# Shaping a minibinder against a YhcH/YjgK/YiaL family protein

The target, a YhcH/YjgK/YiaL family protein from Aminobacterium: MILIFDMLNNASTYFCLGERFRKAFEFLDNLIPASLENGKYEIDGPSVFAIIQSATTKPKEAQVWEAHKKYADIQCLLSGEEWLGYAPLKTMEEALAYDAVRDFALYDGDGEYFQTKPGMFVIFFPHDVHKGCITQMRPARIRKIVVKVELP

The starting minibinder, 90 residues long: DPEVDKAVADMFALIDEKEAAMEELYKNSPPEAKAYVKARFGYHRKVLSKIEDLAKTDPKQAGKEVKKSKKRLRRLMRKFVRAHRKAARQ

Co-folded model of the target and the binder:
Amino acid sequence: MILIFDMLNNASTYFCLGERFRKAFEFLDNLIPASLENGKYEIDGPSVFAIIQSATTKPKEAQVWEAHKKYADIQCLLSGEEWLGYAPLKTMEEALAYDAVRDFALYDGDGEYFQTKPGMFVIFFPHDVHKGCITQMRPARIRKIVVKVELP
Amino acid sequence: DPEVDKAVADMFALIDEKEAAMEELYKNSPPEAKAYVKARFGYHRKVLSKIEDLAKTDPKQAGKEVKKSKKRLRRLMRKFVRAHRKAARQ
């Protein structure tokens, strides 16, 4: 599955991906960002949960490429400006073997970069190697939400 | 596992040593080249931090990953030396 990049107000187009994706997008639709603190939020027990976090962006070369197997990521920027990176898994070199406890592997290589803004989302599936928290300018603060959606 | 913990600690120290060497080599390079060097050593520290976390749950695999990280660092060092020599000829 190639990554999905779209506006949140088109989210209903993606409900066909499954009930867990519907629950994730319903959570995002009802989100009041100013009322939520950073942390982990259960949406459907361990099957669907969100992580809200703050970070400082860095140049793309300082960030690591990662991918997941158990969960897909739905990533939304809440404030600030963020660039994301994408590469197909087959084009990448393994940098750290898959860790089943934490559900990630790390990679090295090159890929494509694109900017997100509040009101957009990106879905990364297991074959979508990605990196985030990137700036092409000076380091800056961002706030973002990642919804983890367990895959069958 | 004290042996793997020492290997991780030694690897952090190696990254610091090699970064200092490359920062000295690149001290007169354009700002973007110096920033790129710093960023790539930062990358290797991030990977090593994940290996350090792995050592808490799978020390044998973490030991293997430290060795792989060391090989990647050596490859990076060769690339930096080569790129610096090429730029100096121009």
């Amino acid at each position: 599955m190639i990554l999905i990049f779209d506006m949140l107000n088109n989210a209903s187009t993606y409900f066909c991906l499954g009930e867990r994706f519907r629950k994730a997008f319903e959570f995002l639709d009802n989100l009041i960002p100013a009322s939520l603190e950073n942390g982990k939020y259960e949406i459907d027990g361990p099957s669907v949960f969100a992580i809200i976090q703050s970070a400082t962006t860095k140049p793309k070369e300082a960030q690591v490429w990662e991918a997941h197997k158990k969960y897909a990521d739905i990533q939304c920027l809440l404030s600030g400006e963020e660039w994301l990176g994408y590469a197909p898994l087959k084009t990448m070199e393994e940098a750290l073997a898959y860790d089943a406890v934490r559900d990630f592997a790390l990679y090295d290589g090159d890929g494509e970069y694109f900017q997100t803004k509040p009101g957009m989302f990106v879905i990364f599936f297991p074959h979508d190697v990605h990196k985030g928290c990137i700036t092409q300018m000076r380091p800056a603060r961002i706030r973002k939400i990642v919804v983890k959606v367990e895959l069958p | 596992d004290p042996e793997v913990d020492k290997a991780v600690a030694d690897m952090f120290a190696l990254i610091d040593e090699k970064e200092a060497a490359m920062e000295e080599l690149y001290k007169n390079s354009p700002p973007e080249a110096k920033a790129y060097v710093k960023a790539r050593f930062g990358y290797h520290r991030k990977v090593l931090s994940k290996i350090e976390d792995l050592a808490k749950t799978d020390p044998k695999q973490a030991g293997k990953e430290v060795k792989k990280s060391k090989k990647r660092l050596r490859r990076l060092m060769r690339k930096f030396v080569r790129a610096h020599r090429k730029a100096a000829r121009q």

The site spans two stretches of the target, K58 to V64 and E93 to D108. It mixes nonpolar residues, including A62, V64, A95, L96, F104 and L106, with charged ones such as E61, E93, E94, R102 and D108. Every structure and binding effect described here is computed, and none has been measured.

Each mutant is made from and compared with the parent, meaning the best design so far. Mutated positions always belong to the binder.

## The face of helix 2

What happens with K to Q at position 46?

Predicted binding is improved, and this mutant becomes the parent. The starting design cannot be placed reliably on the target, so the lysine has no contacts to compare. In the mutant, Q46 on the binder's second helix hydrogen bonds to the target's Q63 and the backbone of A62, and rests against V64. A neutral amide can both donate and accept hydrogen bonds, which may suit this spot better than a charged amine.

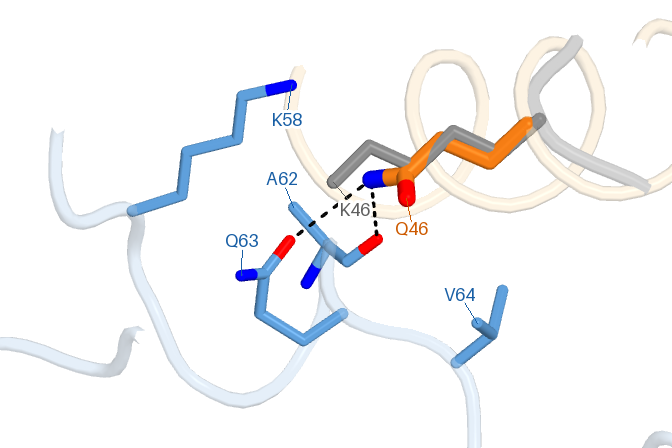
K to Q at position 46 near target K58, A62, Q63 and V64, with the old side chain in gray, the new one in orange and target residues in blue. These views use one predicted model apiece and draw its polar contacts as dashes; only those that persist from model to model count as bonds in the text.

How does K to M at position 50, a turn farther along, fare?

The mutation is predicted to be deleterious, so K50 stays. Both side chains lie against the target's F104 and L106, a reminder that lysine's long carbon chain can itself cover a nonpolar patch. Elsewhere, binder V47 and R72 gain contacts with target A95, but binder A39 loses target A62 and R72 loses its salt bridge to target E93. Methionine may shift the binder without adding much locally.

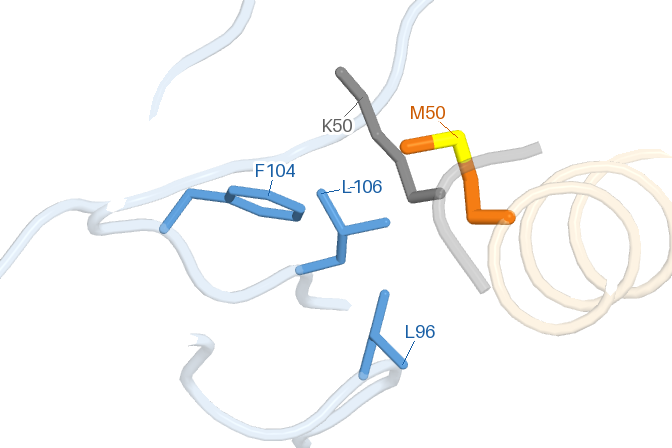
K to M at position 50, beside target L96, F104 and L106.

What comes of combining R to A at position 40, I to M at position 51 and L to P at position 54?

Predicted binding is greatly reduced, and the parent is kept. No dependable placement remains for the mutant. In the parent, R40 forms a salt bridge with target D108 and both touches target E61 and hydrogen bonds to its backbone, while I51 and L54 only graze the surface around target L96. Alanine cannot replace the arginine's bonds, and proline tends to break helices. Either could explain the result, but the three mutations are not separated.

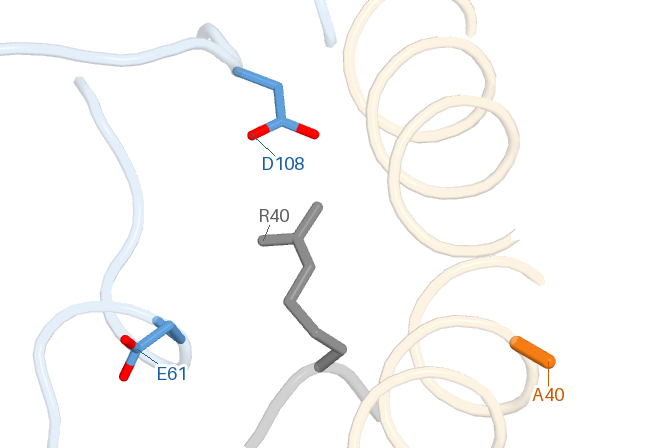
R to A at position 40, with the mutant laid onto the parent's pose near target E61 and D108.

What does Y to R at position 43 do?

It is predicted to be roughly neutral and is not carried forward. The tyrosine sits against the target's A62, V64 and D108 and hydrogen bonds to the backbone of Y107. Arginine covers target A62, Q63 and V64, bonds to the backbone of E61 and pairs with D108, but also approaches the positive K131. The new attraction and repulsion may about cancel.

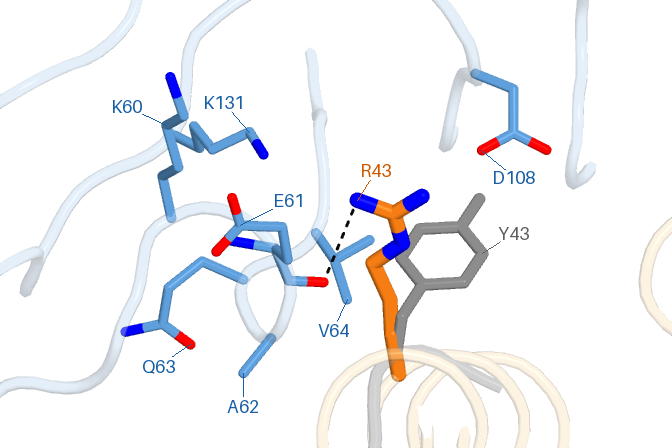
Y to R at position 43, among target E61, A62, V64, D108 and K131.

And A to E at position 39, together with Y to F at position 43 and V to R at position 47?

This set is predicted to be strongly deleterious and is dropped. The mutant has no reliable bound arrangement, so only the parent's contacts offer clues. Binder A39 touches target E61 and A62, where a glutamate would meet a like charge. Phenylalanine lacks the hydroxyl for bonding to target Y107, and arginine at 47 brings bulk and charge toward the target's nonpolar V64, A95 and L106. Any of these could contribute.

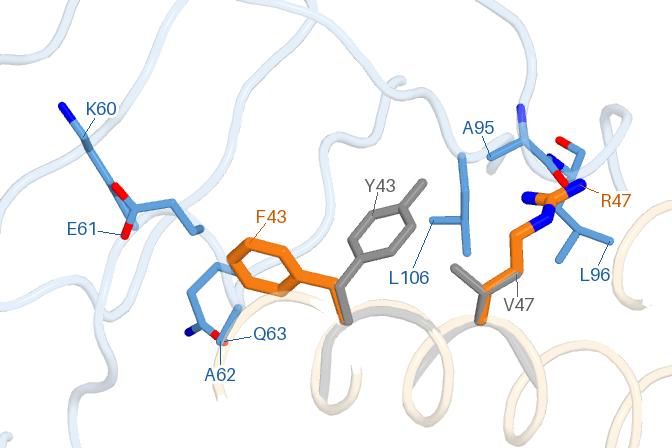
Y to F at position 43 and V to R at position 47, laid onto the parent's pose near target A62, A95, L96 and L106.

## Around the target's E61 and A62

What is the effect of G to A at position 42?

Predicted binding is greatly improved, making this mutant the parent. The contacts do not explain why: glycine and alanine both just brush target A62, and the binder even loses Q46's packing on target V64 and R72's salt bridge to target E93. Alanine favors a helix much more than flexible glycine does, so it plausibly steadies helix 2 next to positions 43 and 46.

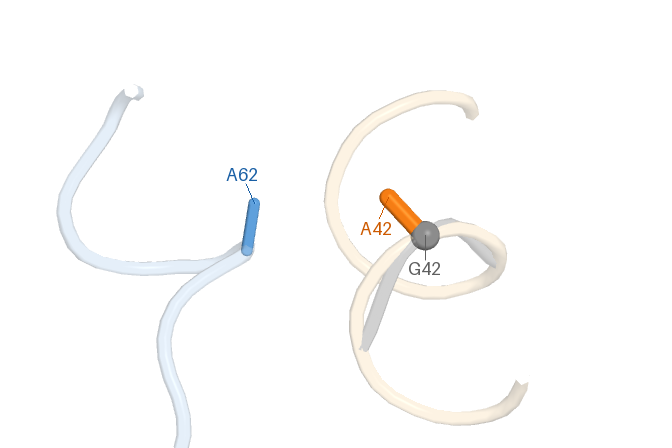
G to A at position 42, next to target A62.

How does the design respond to Y to K at position 36?

The mutation is predicted to be beneficial, and K36 joins the parent. The tyrosine, early in helix 2, leans on target E61, whereas the lysine hardly reaches it. No salt bridge appears, so direct contact does not account for the gain. A positive charge near this acidic residue may help at longer range.

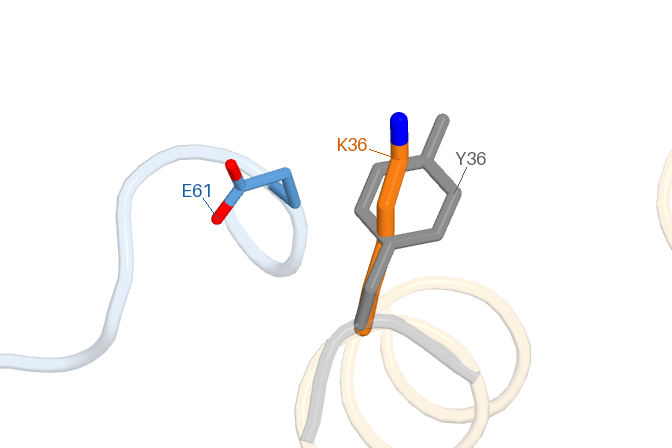
Y to K at position 36, near target E61.

What follows from P to E at position 31, Y to W at position 43 and L to D at position 76?

Predicted binding is improved, and all three are carried forward. Positions 31, in helix 2, and 76, in helix 3, have no lasting contact with the target before or after. Tryptophan at 43 gives up the hydrogen bond to target Y107, but keeps A62, V64 and D108 and extends to A95.

The binder's arginines also rearrange. R72 trades a salt bridge with target D108 for a hydrogen bond to the backbone of target A95, R75 takes up D108, and R40 lets go of target E61. The broader ring is a plausible source of the gain, though the other mutations could act through the binder's fold, and none can be credited alone.

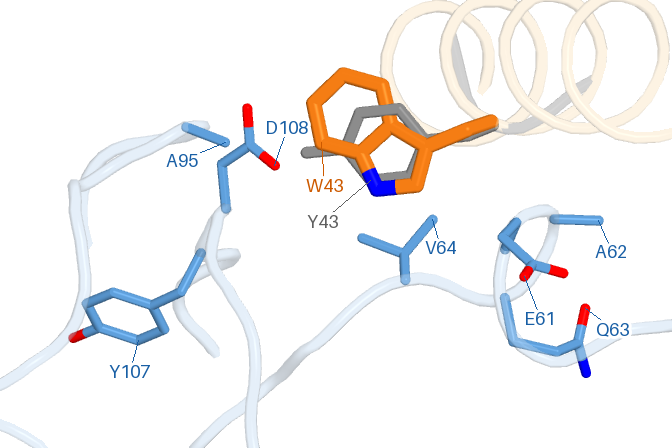
Y to W at position 43, among target A62, V64, A95, Y107 and D108.

What about W to F at position 43 on its own?

A large reduction in predicted binding follows, and W43 stays. Phenylalanine still meets the target's V64 and D108 but no longer A62 or A95. Binder Q46 also loses its hydrogen bond to target Q63, and binder V47 comes away from target V64 and L106. An aromatic ring alone seems insufficient here; tryptophan's span may help seat the neighboring residues too.

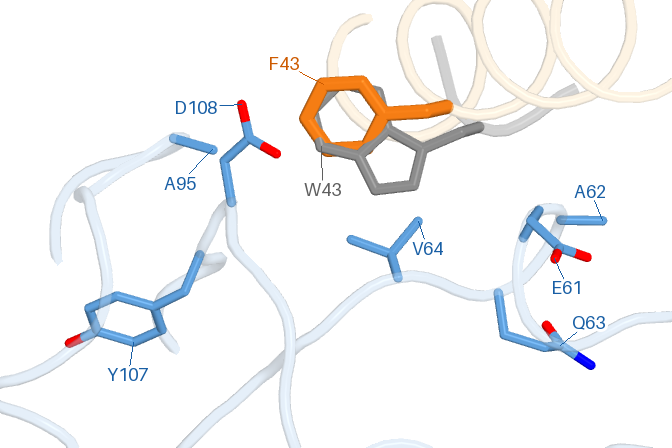
W to F at position 43, with target A62, Q63, V64, A95 and D108.

How does a mutant with K to R at position 36, A to R at position 39 and T to Q at position 57 compare?

It is predicted to bind far more weakly, and the parent stands. R39 gains a salt bridge to target E61 and touches P59, but gives up the alanine's contact with A62. R36 makes no steady contact, and Q57 loses the threonine's hydrogen bond to target R102. Binder W43, Q46 and V47 also lose their links to target A62, Q63 and L106, respectively. A new salt bridge apparently cannot make up for loosening along the helix.

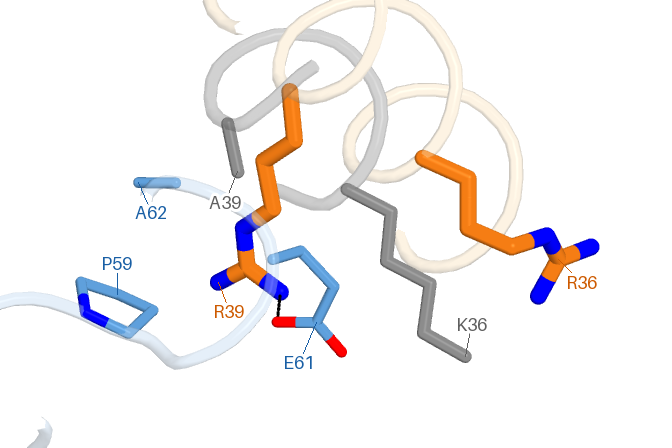
A to R at position 39 and K to R at position 36, near target P59, E61 and A62.

Does A to M at position 39 make a difference?

It is predicted to be deleterious, so A39 remains. Methionine keeps the alanine's contacts with target E61 and A62 and adds P59, yet farther along the helix, binder I51 parts from target L96. One reading is that a larger side chain at 39 tilts the helix, gaining contact at one end at the expense of the other.

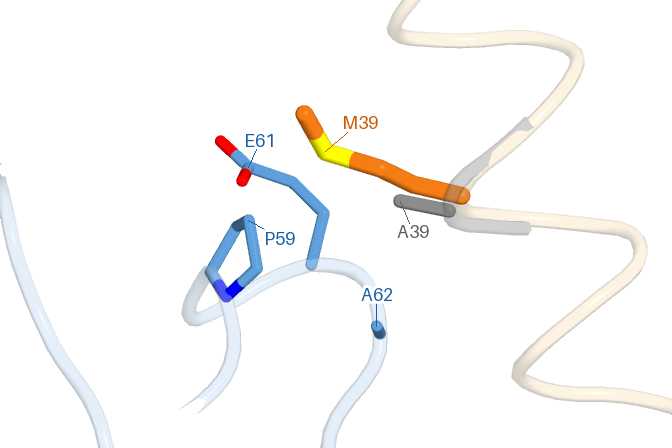
A to M at position 39, against target P59, E61 and A62.

## Helix 3 and the length of helix 2

What happens on helix 3 with Q to M at position 61?

Predicted binding is essentially unchanged, and the parent is retained. The glutamine only skims target A97, and methionine has no consistent contact at all. Binder E65 comes close to the like-charged target E94, with no evident net cost. Position 61 appears to lie at the margin of the interface.

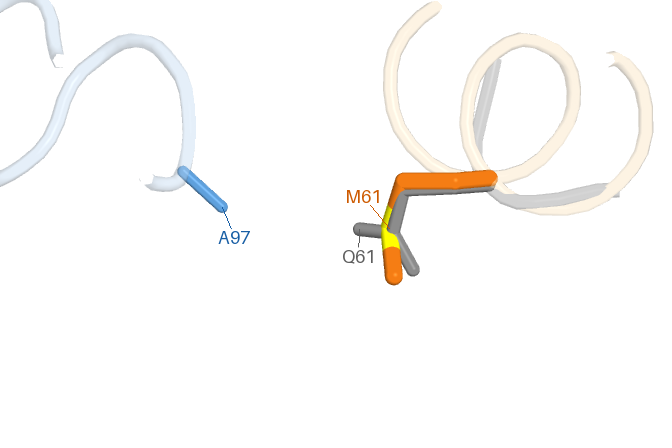
Q to M at position 61, near target A97.

What results from V to A at position 47, I to Y at position 51 and D to H at position 53?

Together they are predicted to be highly deleterious, and none is kept. Valine fits against the target's V64 and L106, which the shorter alanine scarcely reaches. Tyrosine at 51 touches target L96 as isoleucine does. The backbone hydrogen bond between position 53 and target R102 disappears, as does binder T57's bond to that arginine, although binder Q46 gains one to the backbone of target V64. Poorer nonpolar packing and the release of R102 may both matter.

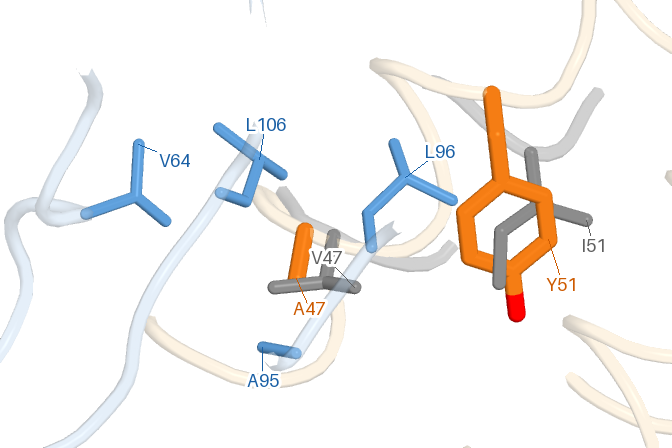
V to A at position 47 and I to Y at position 51, with target V64, A95, L96 and L106.

Where do A to E at position 42, D to T at position 53 and R to D at position 75 leave the design?

The combination is predicted to be about neutral and is not adopted. E42 packs against target A62 more fully than alanine and forms a salt bridge with target K58. T53 keeps the backbone hydrogen bond with target R102 and adds packing there. On helix 3, however, D75 loses the arginine's salt bridges to target E93 and D108. Gains and losses may offset each other, so the individual mutations need not be neutral.

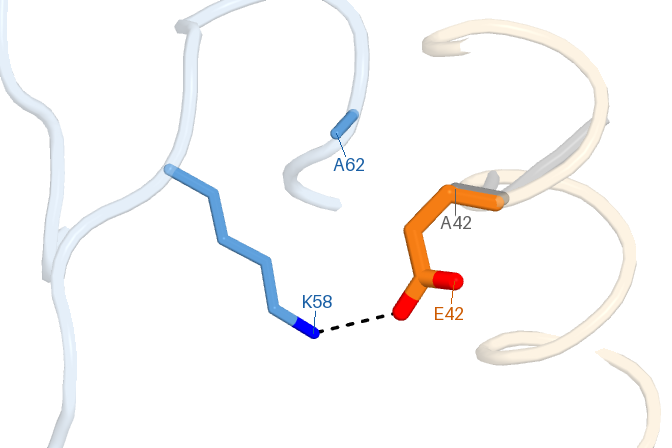
A to E at position 42, beside target K58 and A62.

How does Q to L at position 61 turn out?

It leaves predicted binding about the same, and Q61 stays. Leucine settles against target A97, which glutamine only brushes, while binder E65 again nears target E94. With glutamine, methionine and leucine all faring alike, contact from this position seems to count for little.

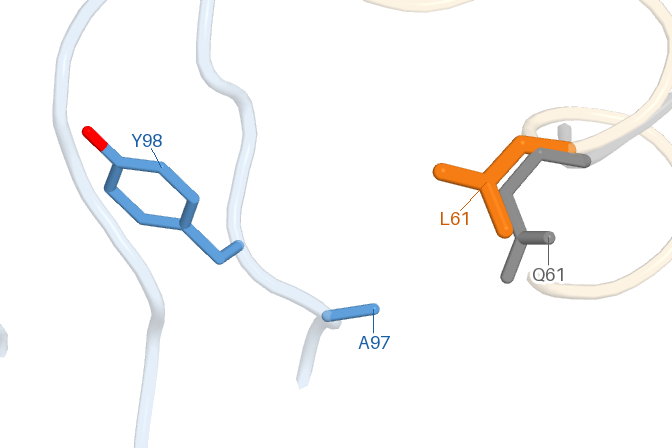
Q to L at position 61, near target A97 and Y98.

## Around the target's Q63 and V64

What is the outcome of A to E at position 39, W to F at position 43 and Q to E at position 46?

Predicted binding is sharply reduced, leaving the parent in place. E39 puts a negative charge beside target E61, and both it and F43 lose contact with target A62. E46 still touches target V64 but makes neither of the glutamine's hydrogen bonds, probably because a carboxylate has no hydrogen to donate. Binder V47 and D53 lose contacts too, while K50 and E65 gain packing on target L96 and A97. Since F43 alone causes a large predicted loss, the share of the glutamates is uncertain.

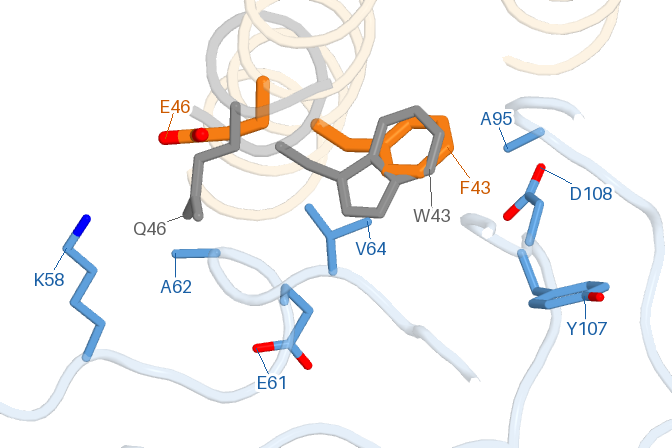
W to F at position 43 and Q to E at position 46, among target E61, A62, V64, A95 and D108.

What do A to V at position 39, Q to L at position 46 and K to F at position 50 do together?

They are predicted to be strongly deleterious and are not retained. V39 touches target E61 but not A62. L46 keeps target V64 but has no polar group for the bonds to A62 and Q63. F50 adds target V64 to the lysine's F104 and L106, while binder W43 loses A62 and V64, and binder V47 also loses V64. The added nonpolar groups may displace side chains that already fit, though no single mutation can be blamed.

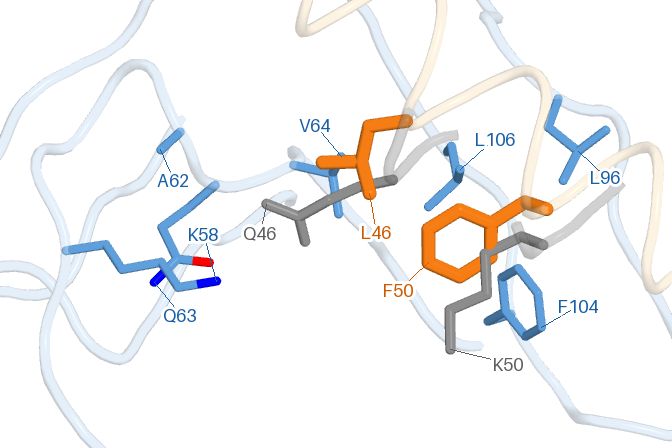
K to F at position 50 and Q to L at position 46, with target A62, Q63, V64, F104 and L106.

## The whole interface

The best design overall is the last parent: DPEVDKAVADMFALIDEKEAAMEELYKNSPEEAKAKVKARFAWHRQVLSKIEDLAKTDPKQAGKEVKKSKKRLRRDMRKFVRAHRKAARQ

It differs from the start by E31, K36, A42, W43, Q46 and D76. Its predicted binding is greatly improved, and its interface is modelled with confidence.

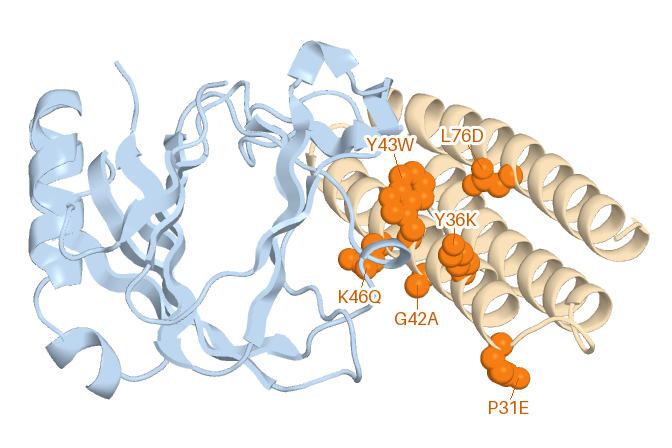
The final complex, with the target in pale blue, the binder in pale orange and side chains that differ from the start as orange spheres.

The predictions favor a binder that lays helix 2 across the target's nonpolar patch. At its center are a broad tryptophan at 43, spanning target A62, V64, A95 and D108, and a glutamine at 46, hydrogen bonding to target A62 and Q63. Binder V47, K50 and I51 continue the packing over target V64, L106, F104 and L96. Alanine is favored at 39, alanine over glycine at 42, and lysine over tyrosine at 36.

Polar contacts surround this center in the model, though their separate worth is untested. Binder R40 and R75 pair with target D108, R75 also with target E93, and binder K68 with target E94. Binder D53 and T57 hold target R102, while binder E65 and R72 bond to the target backbone at A97 and A95. Binder position 61 tolerates the changes tried.

The predictions disfavor phenylalanine in place of W43 and methionine at 39 or 50. With less certainty, because the mutations come in groups, they also argue against other larger or charged residues at 39, losing the amide at 46, shrinking or charging position 47, removing the bonds to target R102, and putting proline late in helix 2.